# Fitting a nanobody to a zinc-ribbon protein

How does a binder grip a surface where greasy side chains lie among charges and amides? It must cover the former without depriving the latter of hydrogen-bond partners. That was the problem posed by this DUF2116 family Zn-ribbon domain-containing protein from unclassified Bacteroidota. Every structure and binding outcome here was predicted, and none was measured.

Target sequence: MKERKCLECSEVIYGRSDKKFCSDQCRNTFNNRTNSISNTYIRKVNYIIRKNRKILEESLENSEKDAIRINRKKLIDKGFNFDYYTNIYKTQNNKYYYFSYEYGFTKIDDEYYTVVLRREYLNE

Starting nanobody: QVQLVESGGGLVQAGASLRLSCAASGSALSSLVLSMGWYRQAPGKQRELVAAIDSLDDSTNYADSVKGRFTISRDRAKNMVYLQMNSLKPEDTAVYYCNFEYFSSGYFRSSWGQGTQVTVSS

Computed backbone of the complex, before any changes:
Amino acid sequence: MKERKCLECSEVIYGRSDKKFCSDQCRNTFNNRTNSISNTYIRKVNYIIRKNRKILEESLENSEKDAIRINRKKLIDKGFNFDYYTNIYKTQNNKYYYFSYEYGFTKIDDEYYTVVLRREYLNE
Amino acid sequence: QVQLVESGGGLVQAGASLRLSCAASGSALSSLVLSMGWYRQAPGKQRELVAAIDSLDDSTNYADSVKGRFTISRDRAKNMVYLQMNSLKPEDTAVYYCNFEYFSSGYFRSSWGQGTQVTVSS
Repeated sequence: MKERKCLECSEVIYGRSDKKFCSDQCRNTFNNRTNSISNTYIRKVNYIIRKNRKILEESLENSEKDAIRINRKKLIDKGFNFDYYTNIYKTQNNKYYYFSYEYGFTKIDDEYYTVVLRREYLNE
Repeated sequence: QVQLVESGGGLVQAGASLRLSCAASGSALSSLVLSMGWYRQAPGKQRELVAAIDSLDDSTNYADSVKGRFTISRDRAKNMVYLQMNSLKPEDTAVYYCNFEYFSSGYFRSSWGQGTQVTVSS
């Protein structure tokens, strides 16, 4: 039958078929490292989304209508990351607004984006 | 609020053409209009999308049942949306509604007209 190996040290495991670690030490080391990796990634994503939110907020500082057109280069220059967001809103014509919390963006063309503050998310 | 008034409906025979118009007015027109569209509802059926046009890039979306026969267009200066309906069939019989989706005061909003009847006899 196939040998089972410890998820941490790769040594052969003896005993019950559901045993995943050869020792309490290996289990603890694996769990601590795995949790640290997951927490690091979570914090990285949160930082990206919060930075995106701040960039969008700043774009709207002089807008009275909670919406503005902005040049793509201005977003890029500030370090905006187009791949990360918290959620979306889909229009009836299948256009997506991508939100970093209450601030959203959508592409107009290769040169311009629309940025919005959706106050509905704040129950305002 | 955006107020919408449809016109151009009527009774026609199969194969005929009609042009629906939708006039938009109201203070919210200074807001960001996202899309404009035409929906229809036949008796006993759910309201369905017929055609939509994006206000930013003019891209269009049509129901499969009307592709090649219907054309949506708009006039930015007059705040008008049109639906040219060619080669009409009895199954196109419905009340046609204009819809604007827009962003105003931090909210995505939608406005509907009262509808215009289109009846196509065989």

Numbering runs sequentially along each chain, not by an antibody scheme. All mutations were in the binder.

## Round 1

Tyrosine went in place of CDR1's Leu32, which grazed target Ala67, Tyr97, Thr114 and Val116. Predicted recognition was poorer than in the starting design. The ring packed on target Tyr97 and Thr114 and hydrogen-bonded to the latter, but binder Ser35 and Glu101 lost some packing, perhaps outweighing the gain.

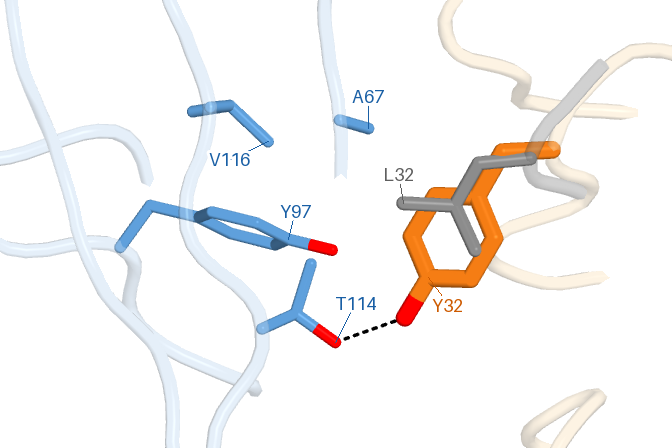
Tyrosine (orange) in place of Leu32 (gray), with target Ala67, Tyr97, Thr114 and Val116 (blue). Only one of the repeated predictions is pictured each time, with dashes for its possible hydrogen bonds; the text counts only contacts that most of the models share.

## Round 2

This variant had alanine in place of Ser30, leucine in place of both Asp54 and Phe103, and methionine in place of Tyr107. The originals contacted, respectively, target Lys65, Lys95, a patch around Val116, and Glu120. The complex was predicted to bind far less tightly than the start. No reliable binding arrangement emerged, leaving the cause unclear.

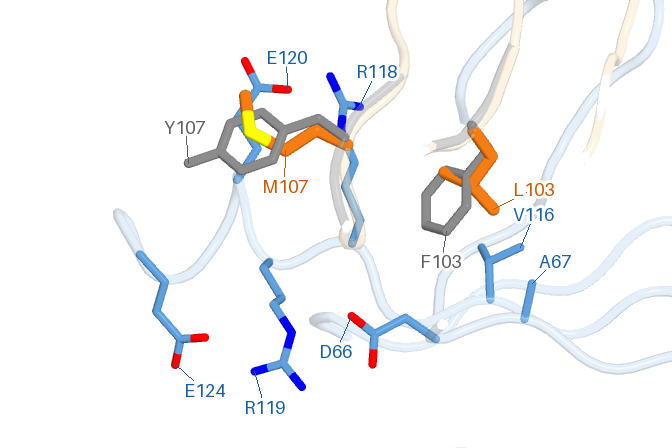
Leu103 and Met107, overlaid on the earlier pose, near target Val116, Arg118 and Glu120.

## Round 3

Consider glutamine in place of CDR3's Glu101, which touched target Tyr89, Thr91 and Gln92. Predicted affinity barely moved. Glutamine kept only the Gln92 contacts, including a backbone hydrogen bond, suggesting that the charge was dispensable.

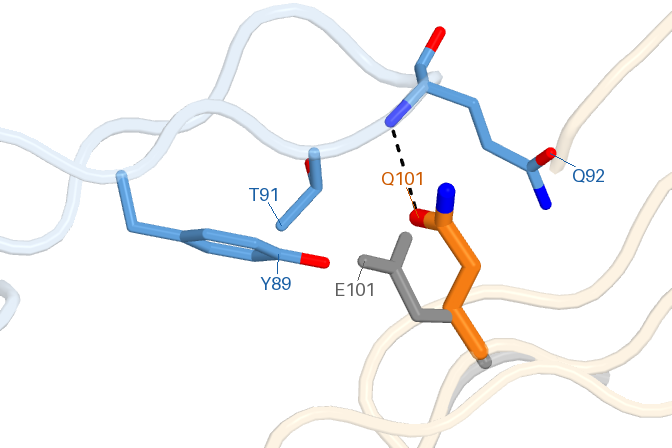
Glutamine in place of Glu101, with target Tyr89, Thr91 and Gln92.

## Round 4

Isoleucine went in place of CDR3's Phe108, which rested on target Tyr89, Tyr97, Phe99 and Arg118. The affinity forecast showed little change. Isoleucine still covered Tyr89 and Arg118, and its backbone bonded to target Glu120, possibly offsetting the lost ring.

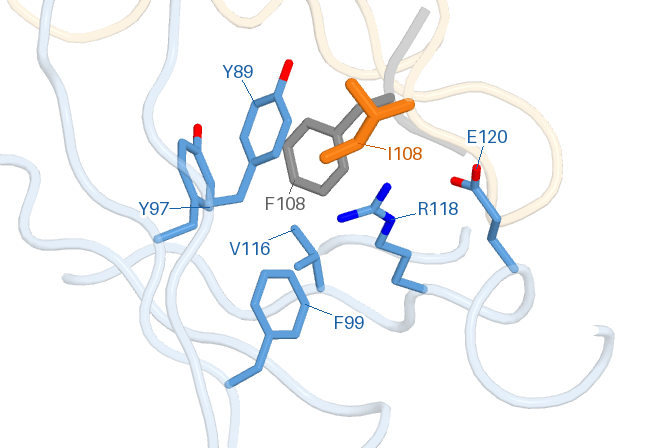
Isoleucine in place of Phe108, with target Tyr89, Tyr97, Phe99 and Arg118.

## Round 5

Serine went in place of CDR3's Asn99, a hydrogen-bond partner of target Gln92. Predicted recognition roughly equalled that of the start. Serine also bonded to Gln92, so either small polar residue apparently served.

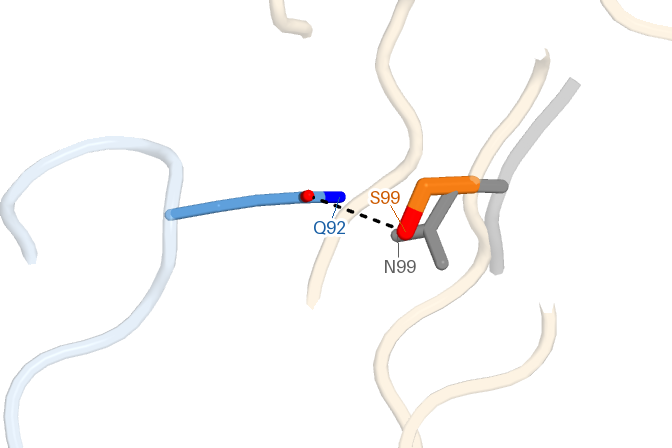
Serine in place of Asn99, with target Gln92.

## Round 6

Leucine alone went in place of CDR3's Phe103, which lay against target Asp66, Ala67, Val116 and Arg118. The modelled complex bound more tightly than the start and became the best design so far. Leucine kept Asp66 and Val116, while binder Leu32 and Leu34 gained packing on target Ala67 and Tyr89, respectively. Less bulk may have let CDR1 settle closer.

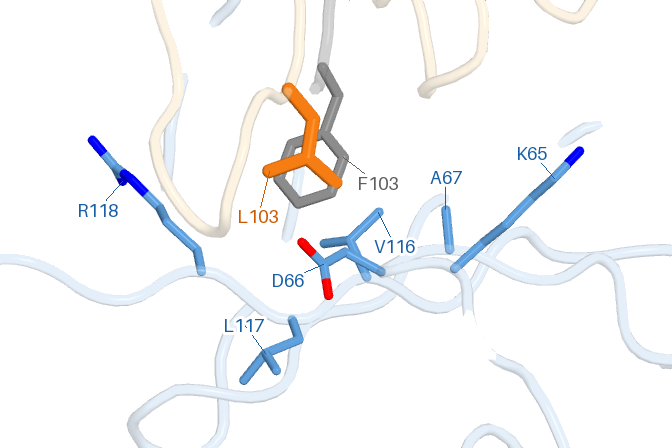
Leucine in place of Phe103, with target Asp66, Ala67, Val116 and Arg118.

## Round 7

Consider aspartate in place of Leu56, glutamine in place of Leu103, and arginine in place of both Asp58 and Ser105. Leu56 touched target Ile108, Leu103 touched target Asp66 and Val116, Ser105 brushed Asp66, and Asp58 had no lasting partner. Predicted affinity rose above the best design so far, and all four were kept.

Gln103 hydrogen-bonded to the backbone of target Asp66 and Leu117, which leucine's side chain could not do, and Arg105's backbone bonded to target Arg119. Asp56 still touched target Ile108, while Arg58 remained unengaged. The new bonds plausibly helped, though no mutation was tested alone.

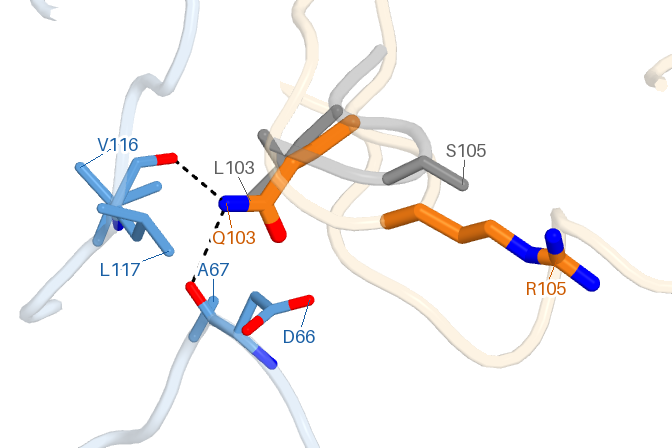
Gln103 and Arg105, with target Asp66, Ala67, Val116 and Leu117.

## Round 8

Isoleucine went in place of Leu32, proline in place of Asp56, aspartate in place of Gly106, and asparagine in place of Tyr107. The first pair had touched the target's Ala67 patch and Ile108, respectively, and the second pair target Arg119. The affinity forecast fell steeply from the best design so far. Although Asp106 formed a salt bridge with Arg119, Asn107 hardly reached the target, the binder shifted, and its Ser35 released target Gln92. One new ion pair apparently could not compensate.

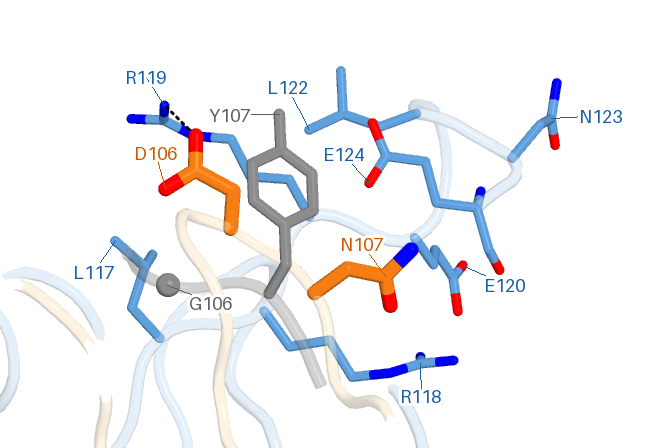
Asp106 and Asn107, with target Arg118, Arg119 and Glu120.

## Round 9

This variant had isoleucine in place of Leu34, glutamine in place of Met36, glutamate in place of Arg105, and serine in place of Tyr107. Leu34 covered target Tyr89, Thr91 and Tyr97, Met36 skimmed target Gln92, and the other two contacted target Arg119. Predicted recognition was far poorer than in the best design so far. Glu105 kept the backbone bond, but Ile34 lost target Tyr89 and Ser107 made only glancing contact, so thinner packing was a plausible cause.

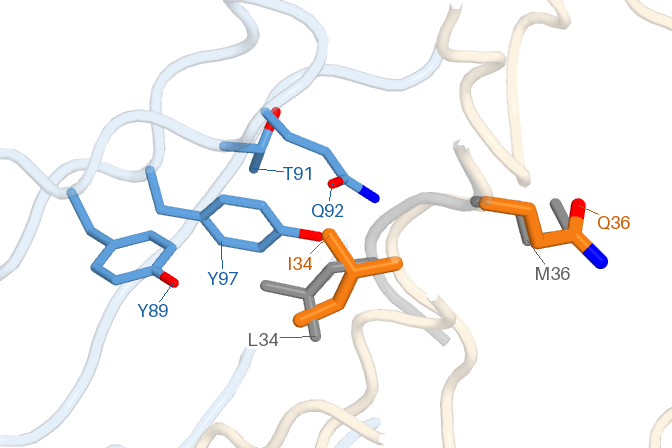
Ile34 and Gln36, with target Tyr89, Thr91, Gln92 and Tyr97.

## Round 10

Lysine went in place of CDR3's Gly106, whose backbone bonded to target Asp66 and Arg119. The complex was predicted to bind far less tightly than the best design so far. Lysine added packing but brought positive charge beside Arg119, and binder Arg105 lost its bond there. Repulsion may have contributed, as may the loss of glycine's backbone freedom.

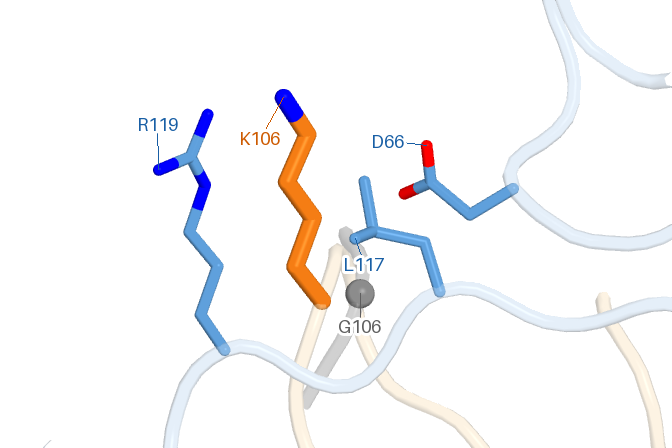
Lysine in place of Gly106, with target Asp66, Leu117 and Arg119.

## Round 11

Consider glycine in place of CDR2's Asp57, which formed a salt bridge with target Lys95. Predicted affinity stayed near the best design so far. Glycine made no lasting contact, but binder Asp56 took over the bridge and Arg58 paired with target Asp109, probably compensating.

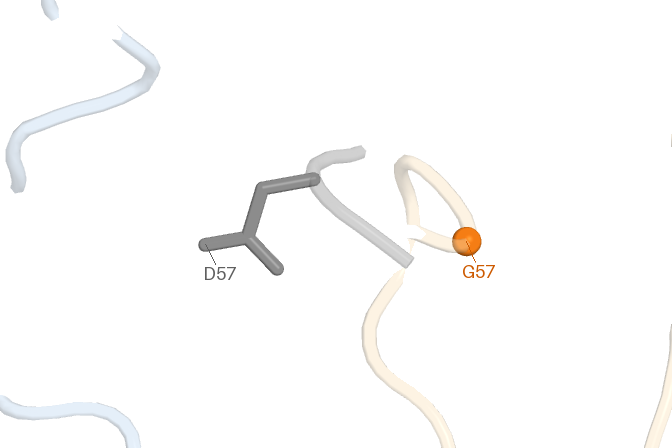
Glycine in place of Asp57, with the old binder overlaid on the new pose and no target residue near enough to draw.

## Round 12

Phenylalanine went in place of CDR3's Tyr107, which packed on target Arg119 and Glu120 and hydrogen-bonded to target Asn123. The affinity forecast roughly matched the best design so far. The packing survived without the bond, suggesting that the hydroxyl added little.

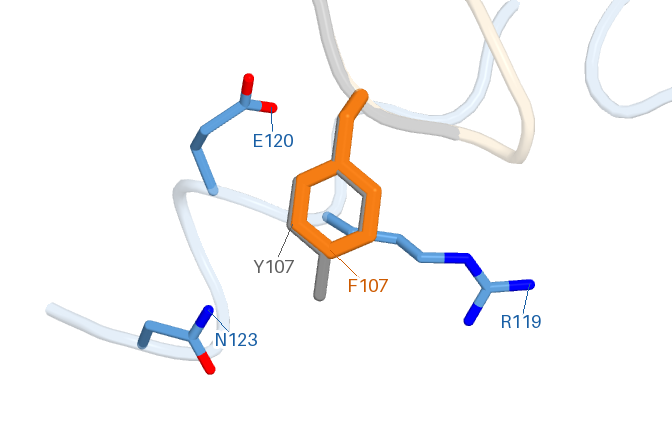
Phenylalanine in place of Tyr107, with target Arg119, Glu120 and Asn123.

## Round 13

Tyrosine again went in place of Leu32, which now packed on target Ala67, Thr114 and Val116. Predicted recognition improved on the best design so far, and the mutation was kept. Tyrosine retained those partners, added target Tyr97 and hydrogen-bonded to it. Unlike in round 1, the binder had glutamine at 103, and removing the bulky phenylalanine from this shared patch may have made room for the ring.

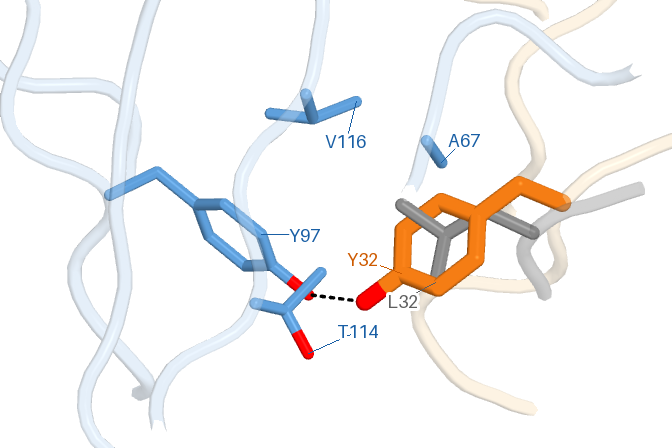
Tyrosine in place of Leu32, with target Ala67, Tyr97, Thr114 and Val116.

## Round 14

Tyrosine went in place of Ser30, phenylalanine in place of Tyr32, aspartate in place of Gly106, and lysine in place of Tyr107. Ser30 brushed target Lys65, Tyr32 bonded to target Tyr97, and the other two contacted target Arg119. The modelled complex bound less tightly than the best design so far. Tyr30 found no partner, Phe32 packed without the hydrogen bond, and Lys107 moved to target Tyr121. These changes may have outweighed Asp106's salt bridge to Arg119.

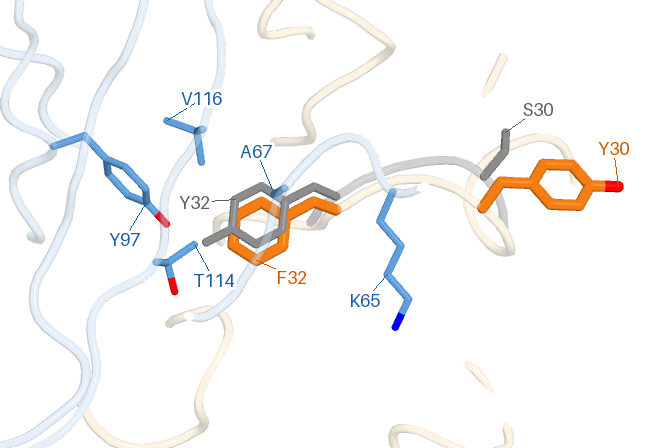
Phe32 and Tyr30, with target Lys65, Ala67, Tyr97, Thr114 and Val116.

## Round 15

Consider asparagine in place of both Leu29 and Ser35, tyrosine in place of Ser30, and glutamate in place of Asp54. Leu29 and Ser30 grazed target Lys65, Ser35 bonded to target Gln92, and Asp54 paired with target Lys95. Predicted affinity dropped below the best design so far. Positions 29 and 30 made no lasting contact, binder Asn35 and Tyr39 lacked bonds to Gln92, and the Lys95 salt bridges vanished. The longer side chains at 35 and 54 perhaps disturbed this polar network.

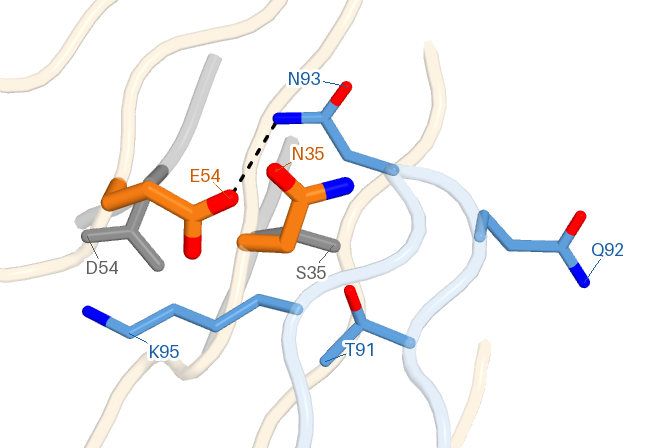
Asn35 and Glu54, with target Thr91, Gln92, Asn93 and Lys95.

## Round 16

This variant had tryptophan in place of Tyr32, glutamate in place of both Asp54 and Asp57, and glutamine in place of Tyr107. The aspartates had paired with target Lys95, while Tyr32 and Tyr107 had packed around target Tyr97 and Arg119, respectively. The affinity forecast fell far below the best design so far. Tryptophan left Tyr97, neither glutamate bridged to Lys95, and Gln107 lost contact. Keeping the charge apparently did not preserve the geometry, though the blame could not be divided.

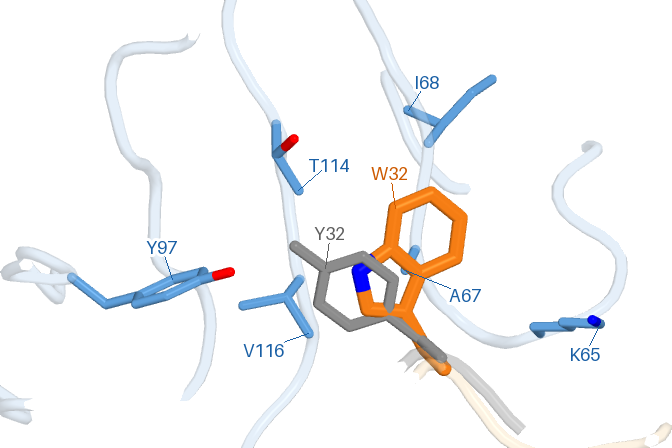
Tryptophan in place of Tyr32, with target Lys65, Ala67, Ile68, Tyr97 and Thr114.

## Round 17

Alanine went in place of Gly37, tyrosine in place of Asp54, arginine in place of Tyr107, and leucine in place of Phe108. In order, the originals grazed target Gln92, paired with target Lys95, covered target Arg119 and Glu120, and packed on target Tyr89, Val116 and Arg118. Predicted recognition was far poorer than in the best design so far. Tyr54 could not form a salt bridge, Arg107 lost Arg119, and Leu108 lost Val116. The binder also shifted and its Tyr32 left target Tyr97, so the damage probably spread beyond the mutated sites.

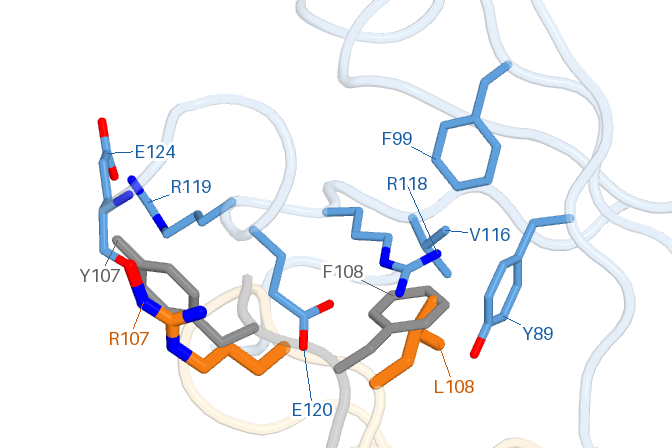
Leu108 and Arg107, with target Tyr89, Val116, Arg118, Arg119 and Glu120.

## What this target wants

The best design came from round 13 and carried Tyr32, Asp56, Arg58, Gln103 and Arg105. Its interface was modelled with confidence, and its predicted binding was far better than the start's.

Final nanobody: QVQLVESGGGLVQAGASLRLSCAASGSALSSYVLSMGWYRQAPGKQRELVAAIDSDDRSTNYADSVKGRFTISRDRAKNMVYLQMNSLKPEDTAVYYCNFEYQSRGYFRSSWGQGTQVTVSS

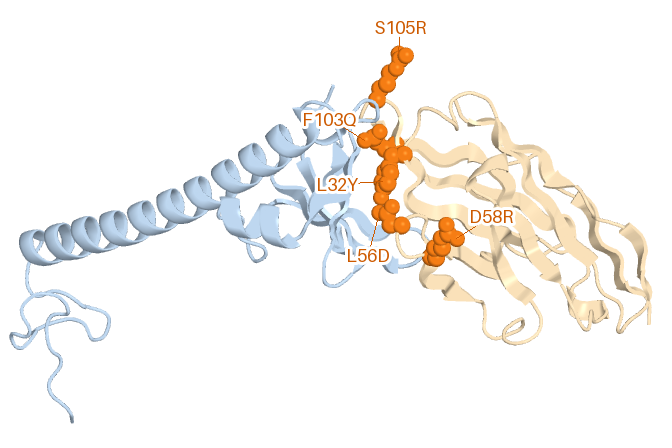
The final complex, with the target pale blue, the binder pale orange and the changed side chains as orange spheres.

The predictions favored hydrophobic cover on the target's strands from binder Tyr32, Leu34 and Phe108, although isoleucine was tolerated at 108. Tyrosine at 32 helped only in the later background, where Gln103 bonded to the target's backbone. Target Gln92 was held by polar groups at binder positions 35, 39, 99 and 101, and target Lys95 by short acidic side chains in CDR2, with Asp57 replaceable when Asp56 could step in.

Along target Arg119 and Glu120, the models favored backbone bonds from CDR3, glycine at binder position 106 and an aromatic ring at 107. The clearest thing to avoid was lysine at 106. Every variant that replaced Asp54 or removed the ring at 107 also fared worse in prediction, but each carried other mutations, so those warnings are less certain.